# A minibinder for the PTPN14 FERM domain

Our target is the FERM domain of human tyrosine-protein phosphatase non-receptor type 14.

Target sequence: FVTRIRLLDSNVIECTLSVESTGQECLEAVAQRLELRETHYFGLWFLSKSQQARWVELEKPLKKHLDKFANEPLLFFGVMFYVPNVSWLQQEATRYQYYLQVKKDVLEGRLRCTLDQVIRLAGLAVQADFGDYNQFDSQDFLREYVLFPMDLALEEAVLEELTQKVAQEHKAHSGILPAEAELMYINEVERLDGFGQEIFPVKDNHGNCVHLGIFFMGIFVRNRIGRQAVIYRWNDMGNITHNKSTILVELINKEETALFHTDDIENAKYISRLFATRHKFYKQNK

Starting binder: LEFFRDNPEFREFARAFEEWLRRDERLYRAARGGRGSVEPVMIYLFFFAREHPERSGETLAFLRAYAPQFEDDPILRATQERVENRIARIR

Predicted complex (target, then binder):
């Protein structure tokens, strides 16, 4: 069967696979096309029939998995395992894909940025993507390029002022090579609130709506009212499973189980499997 | 550029655009030799159309032929719409 994969650079490729091919085999085919050796940081995701982004379970037959859960025959290549520090990434090809991912995270509004941070990031992205300031007769092209998170509702006059500040940031980076600017971009994003986090709305054991988040250190539970509630580190957790629409997280040092309730069984099943996969990855890696 | 090269209708155009990129080694390197993100390449297509106004109609047709492939990428779609508007005003 043929499947289509949207890459982080926005190109779409096609892979011809057997009906027995796993998601991992598809991912490796994509990595070969990208000359990418460090495939274990990446995954494939799709839009479910309920329009939710979901990671492919890479060990399972891909066609069967997509036929059951996917709305469209389109996969997305992306970073599945964010790292605490970009120095974990040994290949420039890996860092380039990581740059593309974190730039999408910023521009699609998944990270909270101050205007000063947005200006610095945009200046680095322009240097990385277009090269030196002095290669251009004017900076008018910046109006056509997406510089700022798309969820910012800014007046045209304010956008023009911010764009001029981005041009000054771009100028200040003259001589910085594309790979260096990409690395600087990643370093800035690593410090942003929400970096590397994936958040699921669930209910706690008292029926309260909470955010259950996952990132490179472990999981966290945050109440709707914004208080930092609880962080459970990967080393402090045991098995992560589900029973019906309840997610069960064993807490080794407390000898108890944290319970989280989802709207349906499939969500609990998905989230528990995703968390278990991330738990295994981060416990085994430095 | 790989995305754009495989369309037989625009094969000559894609070759001409790539040759234009190659004439400036700094520009070609910044575009990563045609392996870069589609979005920055759209900006380079605008520069090409501005330098070659006689080909602006063809450049616009090239971008529009690929519009449906960008519907699931809001960043790329936004850039494409802006670039198309600028190219349409050349002249």
């Amino acid at each position: 069967f043929v499947t289509r994969i949207r890459l982080l650079d926005s190109n779409v490729i096609e892979c011809t696979l057997s009906v027995e091919s796993t998601g991992q085999e598809c991912l490796e085919a994509v990595a070969q096309r990208l000359e990418l050796r460090e495939t274990h940081y990446f995954g494939l995701w799709f839009l479910s029939k309920s329009q939710q982004a979901r990671w492919v379970e890479l060990e399972k037959p891909l066609k069967k998995h997509l036929d059951k859960f996917a709305n469209e025959p389109l996969l997305f290549f992306g970073v599945m395992f964010y790292v605490p520090n970009v120095s974990w990434l040994q290949q420039e090809a890996t860092r380039y894909q990581y740059y593309l991912q974190v730039k999408k995270d910023v521009l699609e509004g998944r990270l909270r940025c101050t205007l000063d941070q947005v200006i610095r990031l945009a200046g680095l992205a322009v240097q990385a993507d277009f090269g030196d300031y002095n290669q251009f007769d004017s900076q008018d092209f910046l109006r056509e390029y997406v510089l700022f998170p798309m969820d910012l509702a800014l007046e045209e006059a304010v956008l023009e002022e911010l764009t001029q500040k981005v041009a000054q940031e771009h100028k200040a980076h003259s001589g910085i090579l594309p790979a260096e600017a990409e690395l600087m971009y990643i370093n800035e994003v690593e410090r942003l609130d929400g970096f590397g986090q994936e958040i699921f709305p669930v209910k706690d054991n008292h029926g309260n709506c909470v955010h259950l988040g996952i990132f490179f250190m472990g999981i966290f539970v945050r109440n709707r009212i914004g208080r930092q509630a609880v962080i459970y580190r990967w080393n402090d957790m045991g098995n992560i499973t589900h029973n019906k629409s309840t997610i069960l997280v064993e807490l080794i040092n407390k000898e108890e189980t944290a319970l989280f309730h989802t709207d349906d069984i499939e969500n609990a099943k998905y989230i528990s499997r995703l968390f278990a996969t991330r738990h295994k990855f981060y416990k085994q890696n430095k | 550029l790989e995305f754009f090269r495989d369309n037989p209708e625009f094969r000559e155009f894609a070759r001409a655009f790539e040759e234009w990129l190659r004439r400036d080694e700094r520009l070609y390197r910044a575009a990563r030799g045609g392996r870069g993100s589609v979005e920055p390449v759209m900006i380079y297509l605008f520069f090409f159309a501005r330098e070659h106004p006689e080909r602006s109609g063809e450049t616009l047709a090239f971008l529009r032929a690929y519009a449906p492939q960008f519907e699931d990428d809001p960043i790329l779609r936004a850039t494409q719409e802006r670039v198309e508007n600028r190219i349409a005003r050349i002249r």

Every structure and binding outcome here is a computational estimate, and none has been measured.

## Helix 5 and the loop before it

With Asp73Thr, affinity for the target is predicted to decrease. In the parent, our best design so far, this loop aspartate hydrogen-bonds to the target's Ser10 and forms a salt bridge with Lys104, despite the like charge of Glu108 nearby. Threonine keeps neither contact, the binder shifts, and its Asp72 loses a salt bridge to the target's Arg6. The negative charge seems to help anchor the loop, so we keep it.

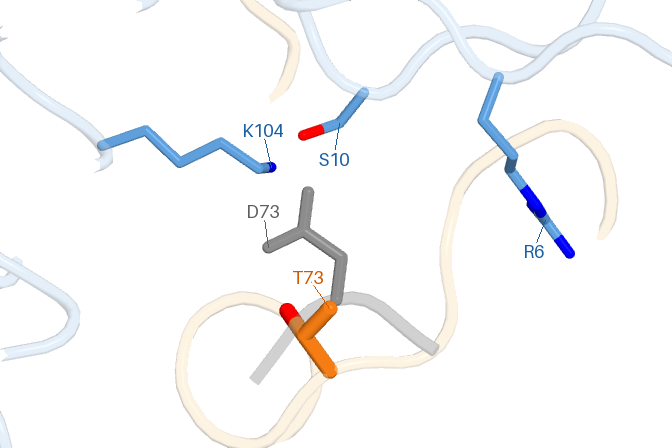
Asp73Thr beside the target's Arg6, Ser10 and Lys104, with the old side chain gray, the new one orange and target residues blue. Here and below, any dashes link polar atoms that lie close in one sampled model; the text counts only contacts that most of the models share.

For Ile75Phe, the predicted outcome is a large loss of affinity. Ile75, on the binder's helix 5, nestles among the target's Lys104, Leu107, Glu108, Val146 and Met150. With phenylalanine, the model cannot place the binder reliably. The ring is hydrophobic too, but probably too bulky for this space.

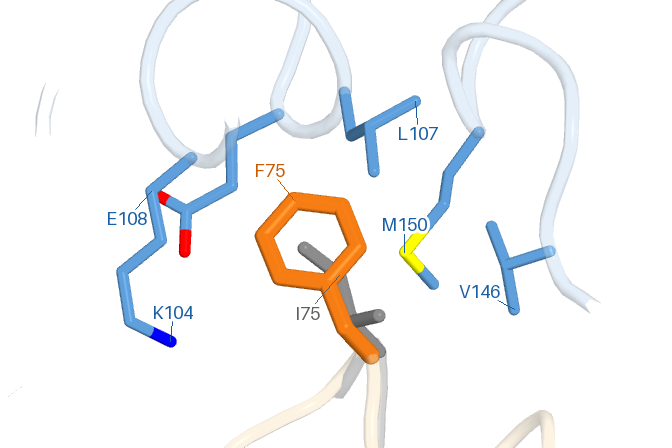
Ile75Phe with the target's Lys104, Leu107, Glu108, Val146 and Met150.

If the binder undergoes Arg82Asp, its complex is expected to form far less readily. Arg82, further along helix 5, lies against the target's Glu144, and the mutant has no dependable binding arrangement. We can infer that a short, acidic side chain both gives up that packing and repels the glutamate.

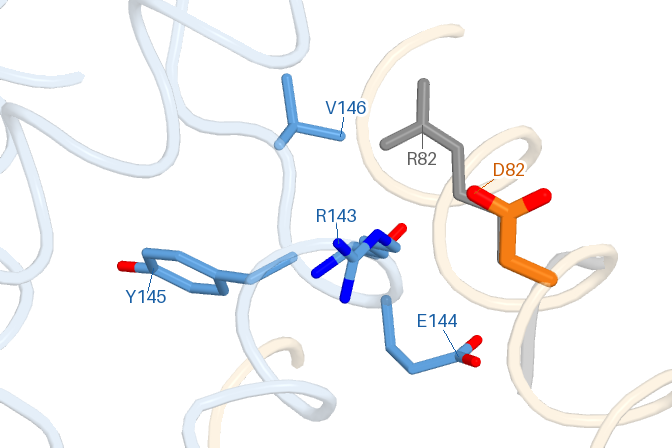
Arg82Asp with the target's Arg143, Glu144, Tyr145 and Val146.

The flag on Ile75Tyr is a large predicted affinity loss. The packing around the target's Leu107 and Val146 again gives way to an uncertain placement. Two aromatic rings now fare alike, which points to size and shape. The starting design remains the parent.

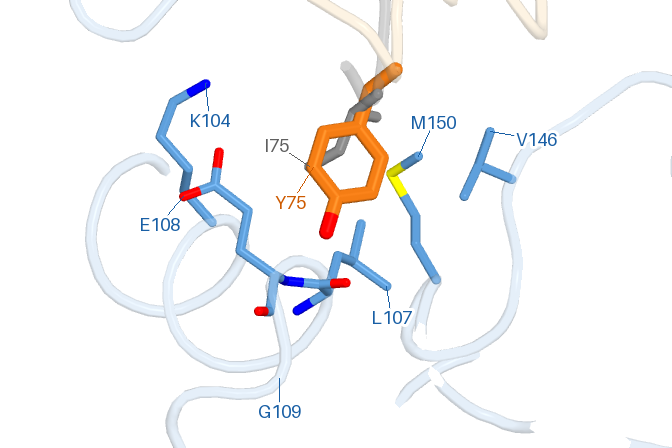
Ile75Tyr with the target's Lys104, Leu107, Glu108, Gly109, Val146 and Met150.

## Helix 3 and its surroundings

In terms of predicted binding, Pro40Gln makes the binder superior to the parent. The proline, early in helix 3, rests on the target's Phe130 and Tyr145. Glutamine gives up Tyr145 but keeps Phe130, lies against Asp129 and hydrogen-bonds to that residue's backbone. The binder's Arg50 also gains a salt bridge to the target's Asp140. Proline has no hydrogen-bond donor, so the new amide plausibly explains part of the gain. This mutant becomes the parent.

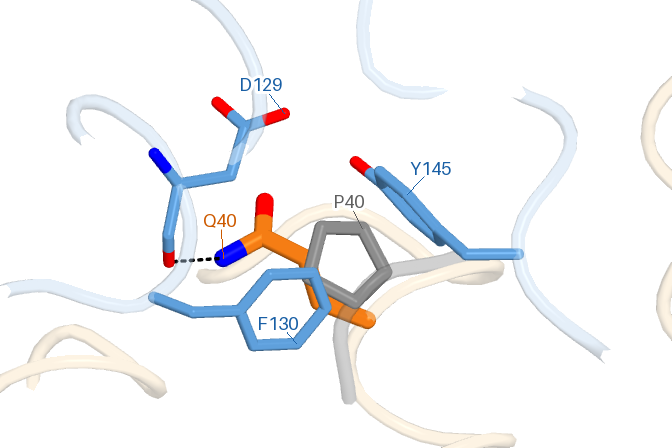
Pro40Gln with the target's Asp129, Phe130 and Tyr145.

With Glu39Asn + Pro74Trp + Arg82Tyr, affinity is expected to fall sharply. In the parent, Glu39 hydrogen-bonds to the target's Ser10, Pro74 grazes Met150, and Arg82 leans on Glu144. The mutant yields no trustworthy complex. A shorter reach, added bulk or lost charges could each be responsible, and we carry none of these edits forward.

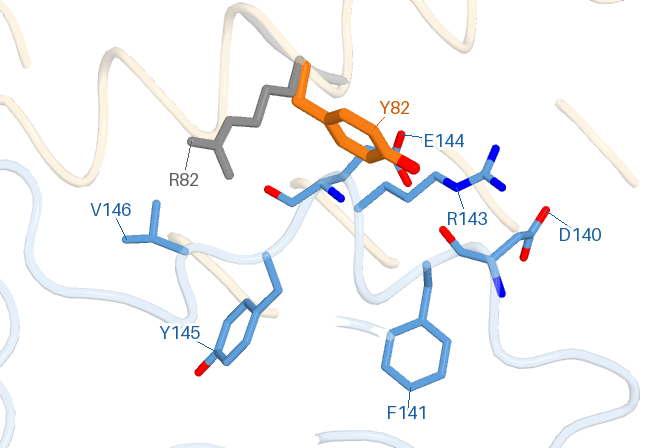
Arg82Tyr, with the mutant laid onto the earlier design's pose, near the target's Asp140, Phe141, Arg143, Glu144, Tyr145 and Val146.

For Arg29Tyr + Arg35Asn + Ile43Lys, the forecast is a large loss of affinity. Arg29, on helix 2, has no lasting target contact, and the loop residue Arg35 only brushes Asp9. Ile43, however, sits against the target's Phe130, Phe141, Glu144 and Tyr145. The mutant cannot be placed with confidence. Burying a charge among those rings is a likely cause, though the edit is not tested alone. The parent stays.

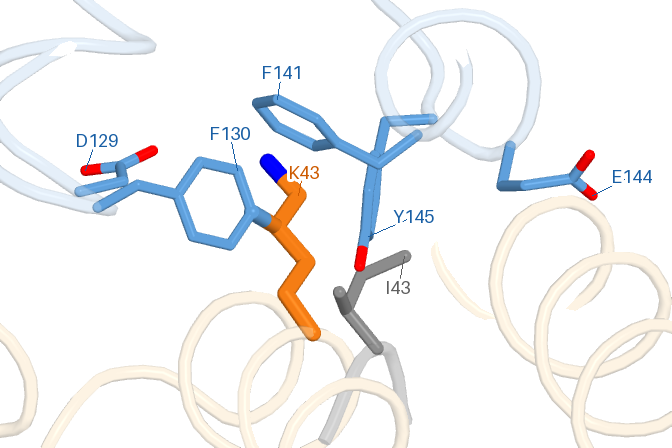
Ile43Lys with the target's Asp129, Phe130, Phe141, Glu144 and Tyr145.

If the binder undergoes Tyr44Phe, the complex is predicted to form about as readily as before. Both rings stack against the target's Phe130 from helix 3, so the hydroxyl appears dispensable. With no clear gain, we keep tyrosine.

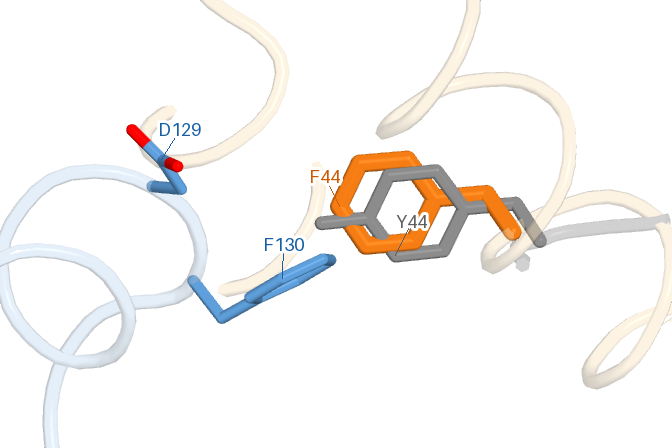
Tyr44Phe with the target's Asp129 and Phe130.

## Back toward helix 5

The flag on Tyr28Lys + Phe70Val + Thr79Val is a predicted affinity gain. Position 28, on helix 2, makes no sustained target contact before or after. In the loop, Val70 just reaches the target's Arg6, where phenylalanine had no regular partner. On helix 5, Val79 keeps threonine's light contact with Glu144 and Val146 and adds Tyr145. The binder's Arg29 also picks up a salt bridge to the target's Asp132. Swapping a hydroxyl for a methyl may suit the greasy surface facing position 79, but we cannot divide the credit. All three edits enter the parent.

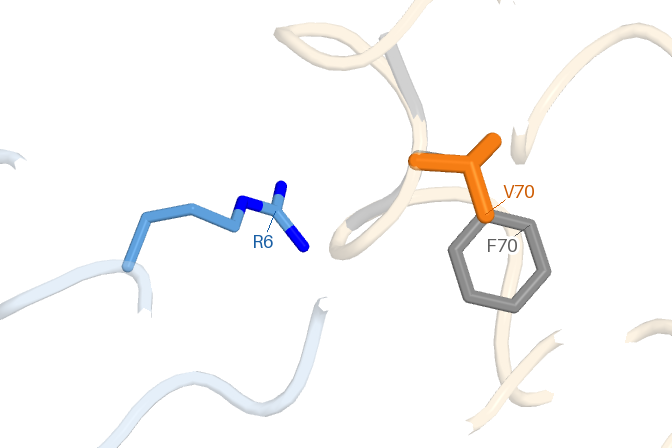
Phe70Val with the target's Arg6.

In terms of predicted binding, Leu76Val leaves the binder on par with the parent. On helix 5, the shorter valine only skims the target's Ser10, where leucine presses against it. The binder's Val79 settles onto the target's Tyr145, while other contacts disappear, including the hydrogen bond from the binder's Glu39 to Ser10. These changes may roughly cancel, and leucine stays.

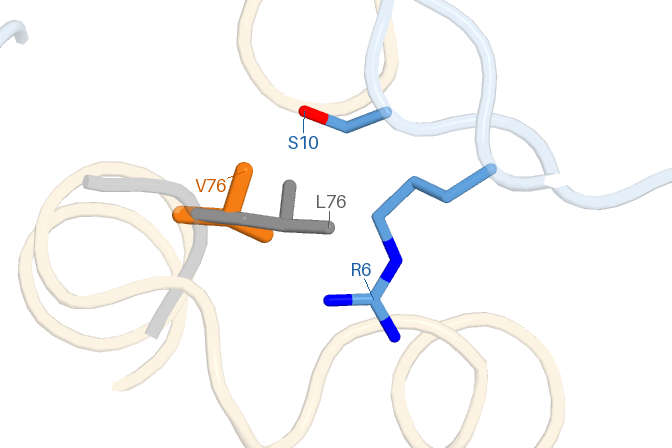
Leu76Val with the target's Arg6 and Ser10.

With Val79Tyr, affinity is expected to decrease. Valine lightly touches the target's Glu144, Tyr145 and Val146, whereas tyrosine packs against the last two and hydrogen-bonds to the Val146 backbone. The binder's Arg29 also switches from the target's Asp132 to Glu182. Notice that the local contacts look richer, so they do not explain the loss. We keep valine.

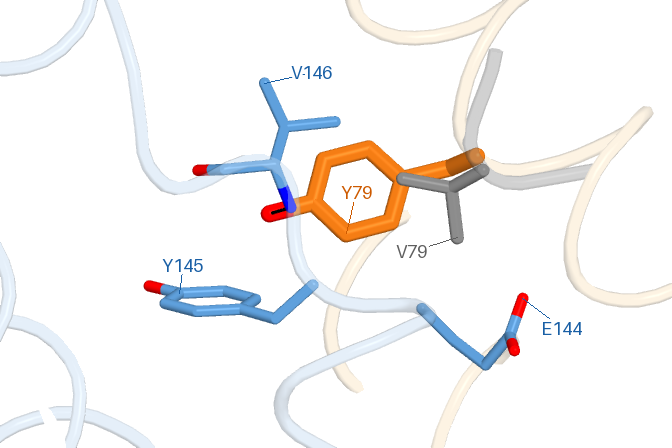
Val79Tyr with the target's Glu144, Tyr145 and Val146.

## Helices 2 and 3 and the loop between them

For Tyr44Thr, the predicted outcome is a loss of affinity. Threonine no longer reaches the target's Phe130, and the bridge from the binder's Arg29 to Asp132 disappears. Since phenylalanine is tolerated here, the ring seems to be what counts. Tyr44 stays.

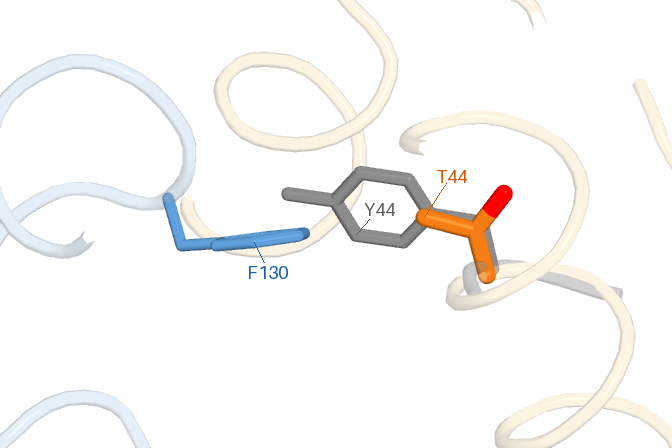
Tyr44Thr with the target's Phe130.

If the binder undergoes Ala30Leu, the complex is expected to form more readily. On helix 2, alanine grazes the target's Asp129, while leucine has no consistent target contact. Elsewhere, the binder's Val79 sits more firmly on the target's Val146, and Arg29 loses its bridge to Asp132. Leucine may act through the binder's own packing, but its contacts offer no direct explanation. This mutant becomes the parent.

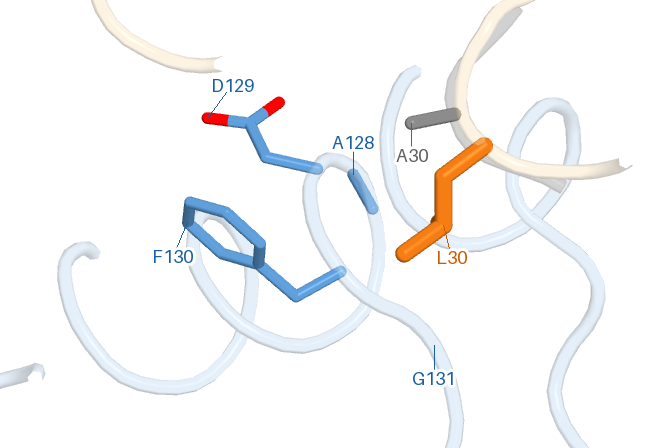
Ala30Leu with the target's Ala128, Asp129, Phe130 and Gly131.

The flag on Arg32Gln + Arg35Asp + Leu76Met is a large predicted affinity loss. The loop residue Arg32 forms salt bridges with the target's Glu92 and Glu182, and glutamine holds neither. Position 35 still brushes the target's Asn11, and position 76 still rests on Ser10. The binder's Glu39 leaves Ser10 for the target's Lys103 and Tyr145, coming close to the like-charged Asp129. The lost bridges are a reasonable suspect, though the edits are not separated. We keep the parent.

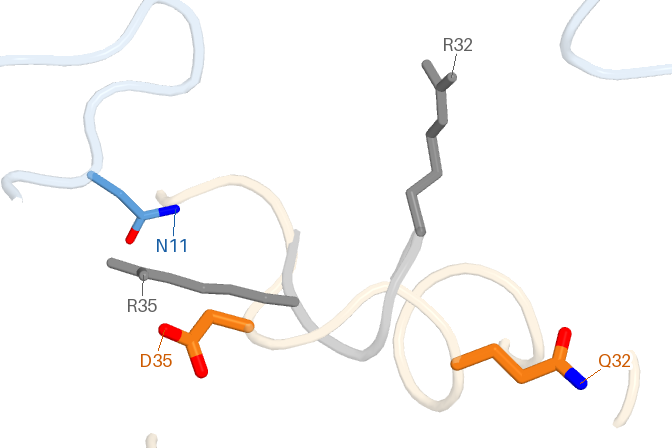
Arg32Gln + Arg35Asp near the target's Asn11, with the old binder laid onto the new pose.

In terms of predicted binding, Glu39Lys makes the binder far inferior to the parent. On helix 3, glutamate hydrogen-bonds to the target's Ser10, whereas lysine only skims Ser10 and Tyr145. The binder's Arg82 and Arg86 gain hydrogen bonds to the target backbone, but its Pro68 and Val83 lose their packing. Reversing the charge probably unsettles the wider fit, and glutamate stays.

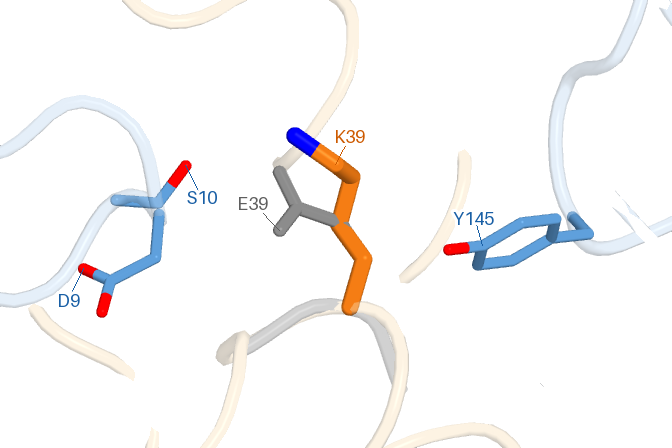
Glu39Lys with the target's Asp9, Ser10 and Tyr145.

## What this target wants

The best design overall carries Tyr28Lys + Ala30Leu + Pro40Gln + Phe70Val + Thr79Val. It is predicted to bind far better than the starting design, with a confidently modelled interface.

Final binder: LEFFRDNPEFREFARAFEEWLRRDERLKRLARGGRGSVEQVMIYLFFFAREHPERSGETLAFLRAYAPQVEDDPILRAVQERVENRIARIR

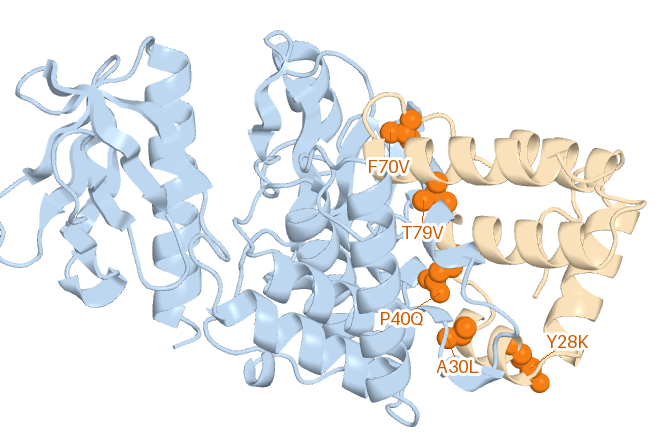
The whole final complex, with the target pale blue, the binder pale orange and the side chains that differ from the start as orange spheres.

The predictions favor a largely hydrophobic helix 3 against the target's Phe130, Phe136, Phe141 and Tyr145. The binder supplies Ile43, an aromatic ring at 44 and the untested Phe47, with Gln40 reaching the target's Asp129 backbone. On helix 5, they favor compact aliphatic residues: isoleucine at 75, by the target's Leu107 and Val146, and valine at 79. Position 76 accepts leucine or valine, and Leu30 helps for reasons that remain unclear.

Around this core, the predictions favor keeping the binder's Glu39 by the target's Ser10, and Asp73, which ends up paired with Arg6. The binder's Val38 adds a backbone hydrogen bond to the target's Asp9. Arginines face the target's acids: Arg82 lies on Glu144 and, with less direct evidence of their value, Arg32 pairs with Glu92 and Glu182, Arg50 with Asp140, and Arg86 with Asp140 and Glu144.

The predictions argue against aromatic rings at 75, tyrosine at 79, threonine at 44 or 73, reversed charges at 39 or 82, and probably a buried charge at 43.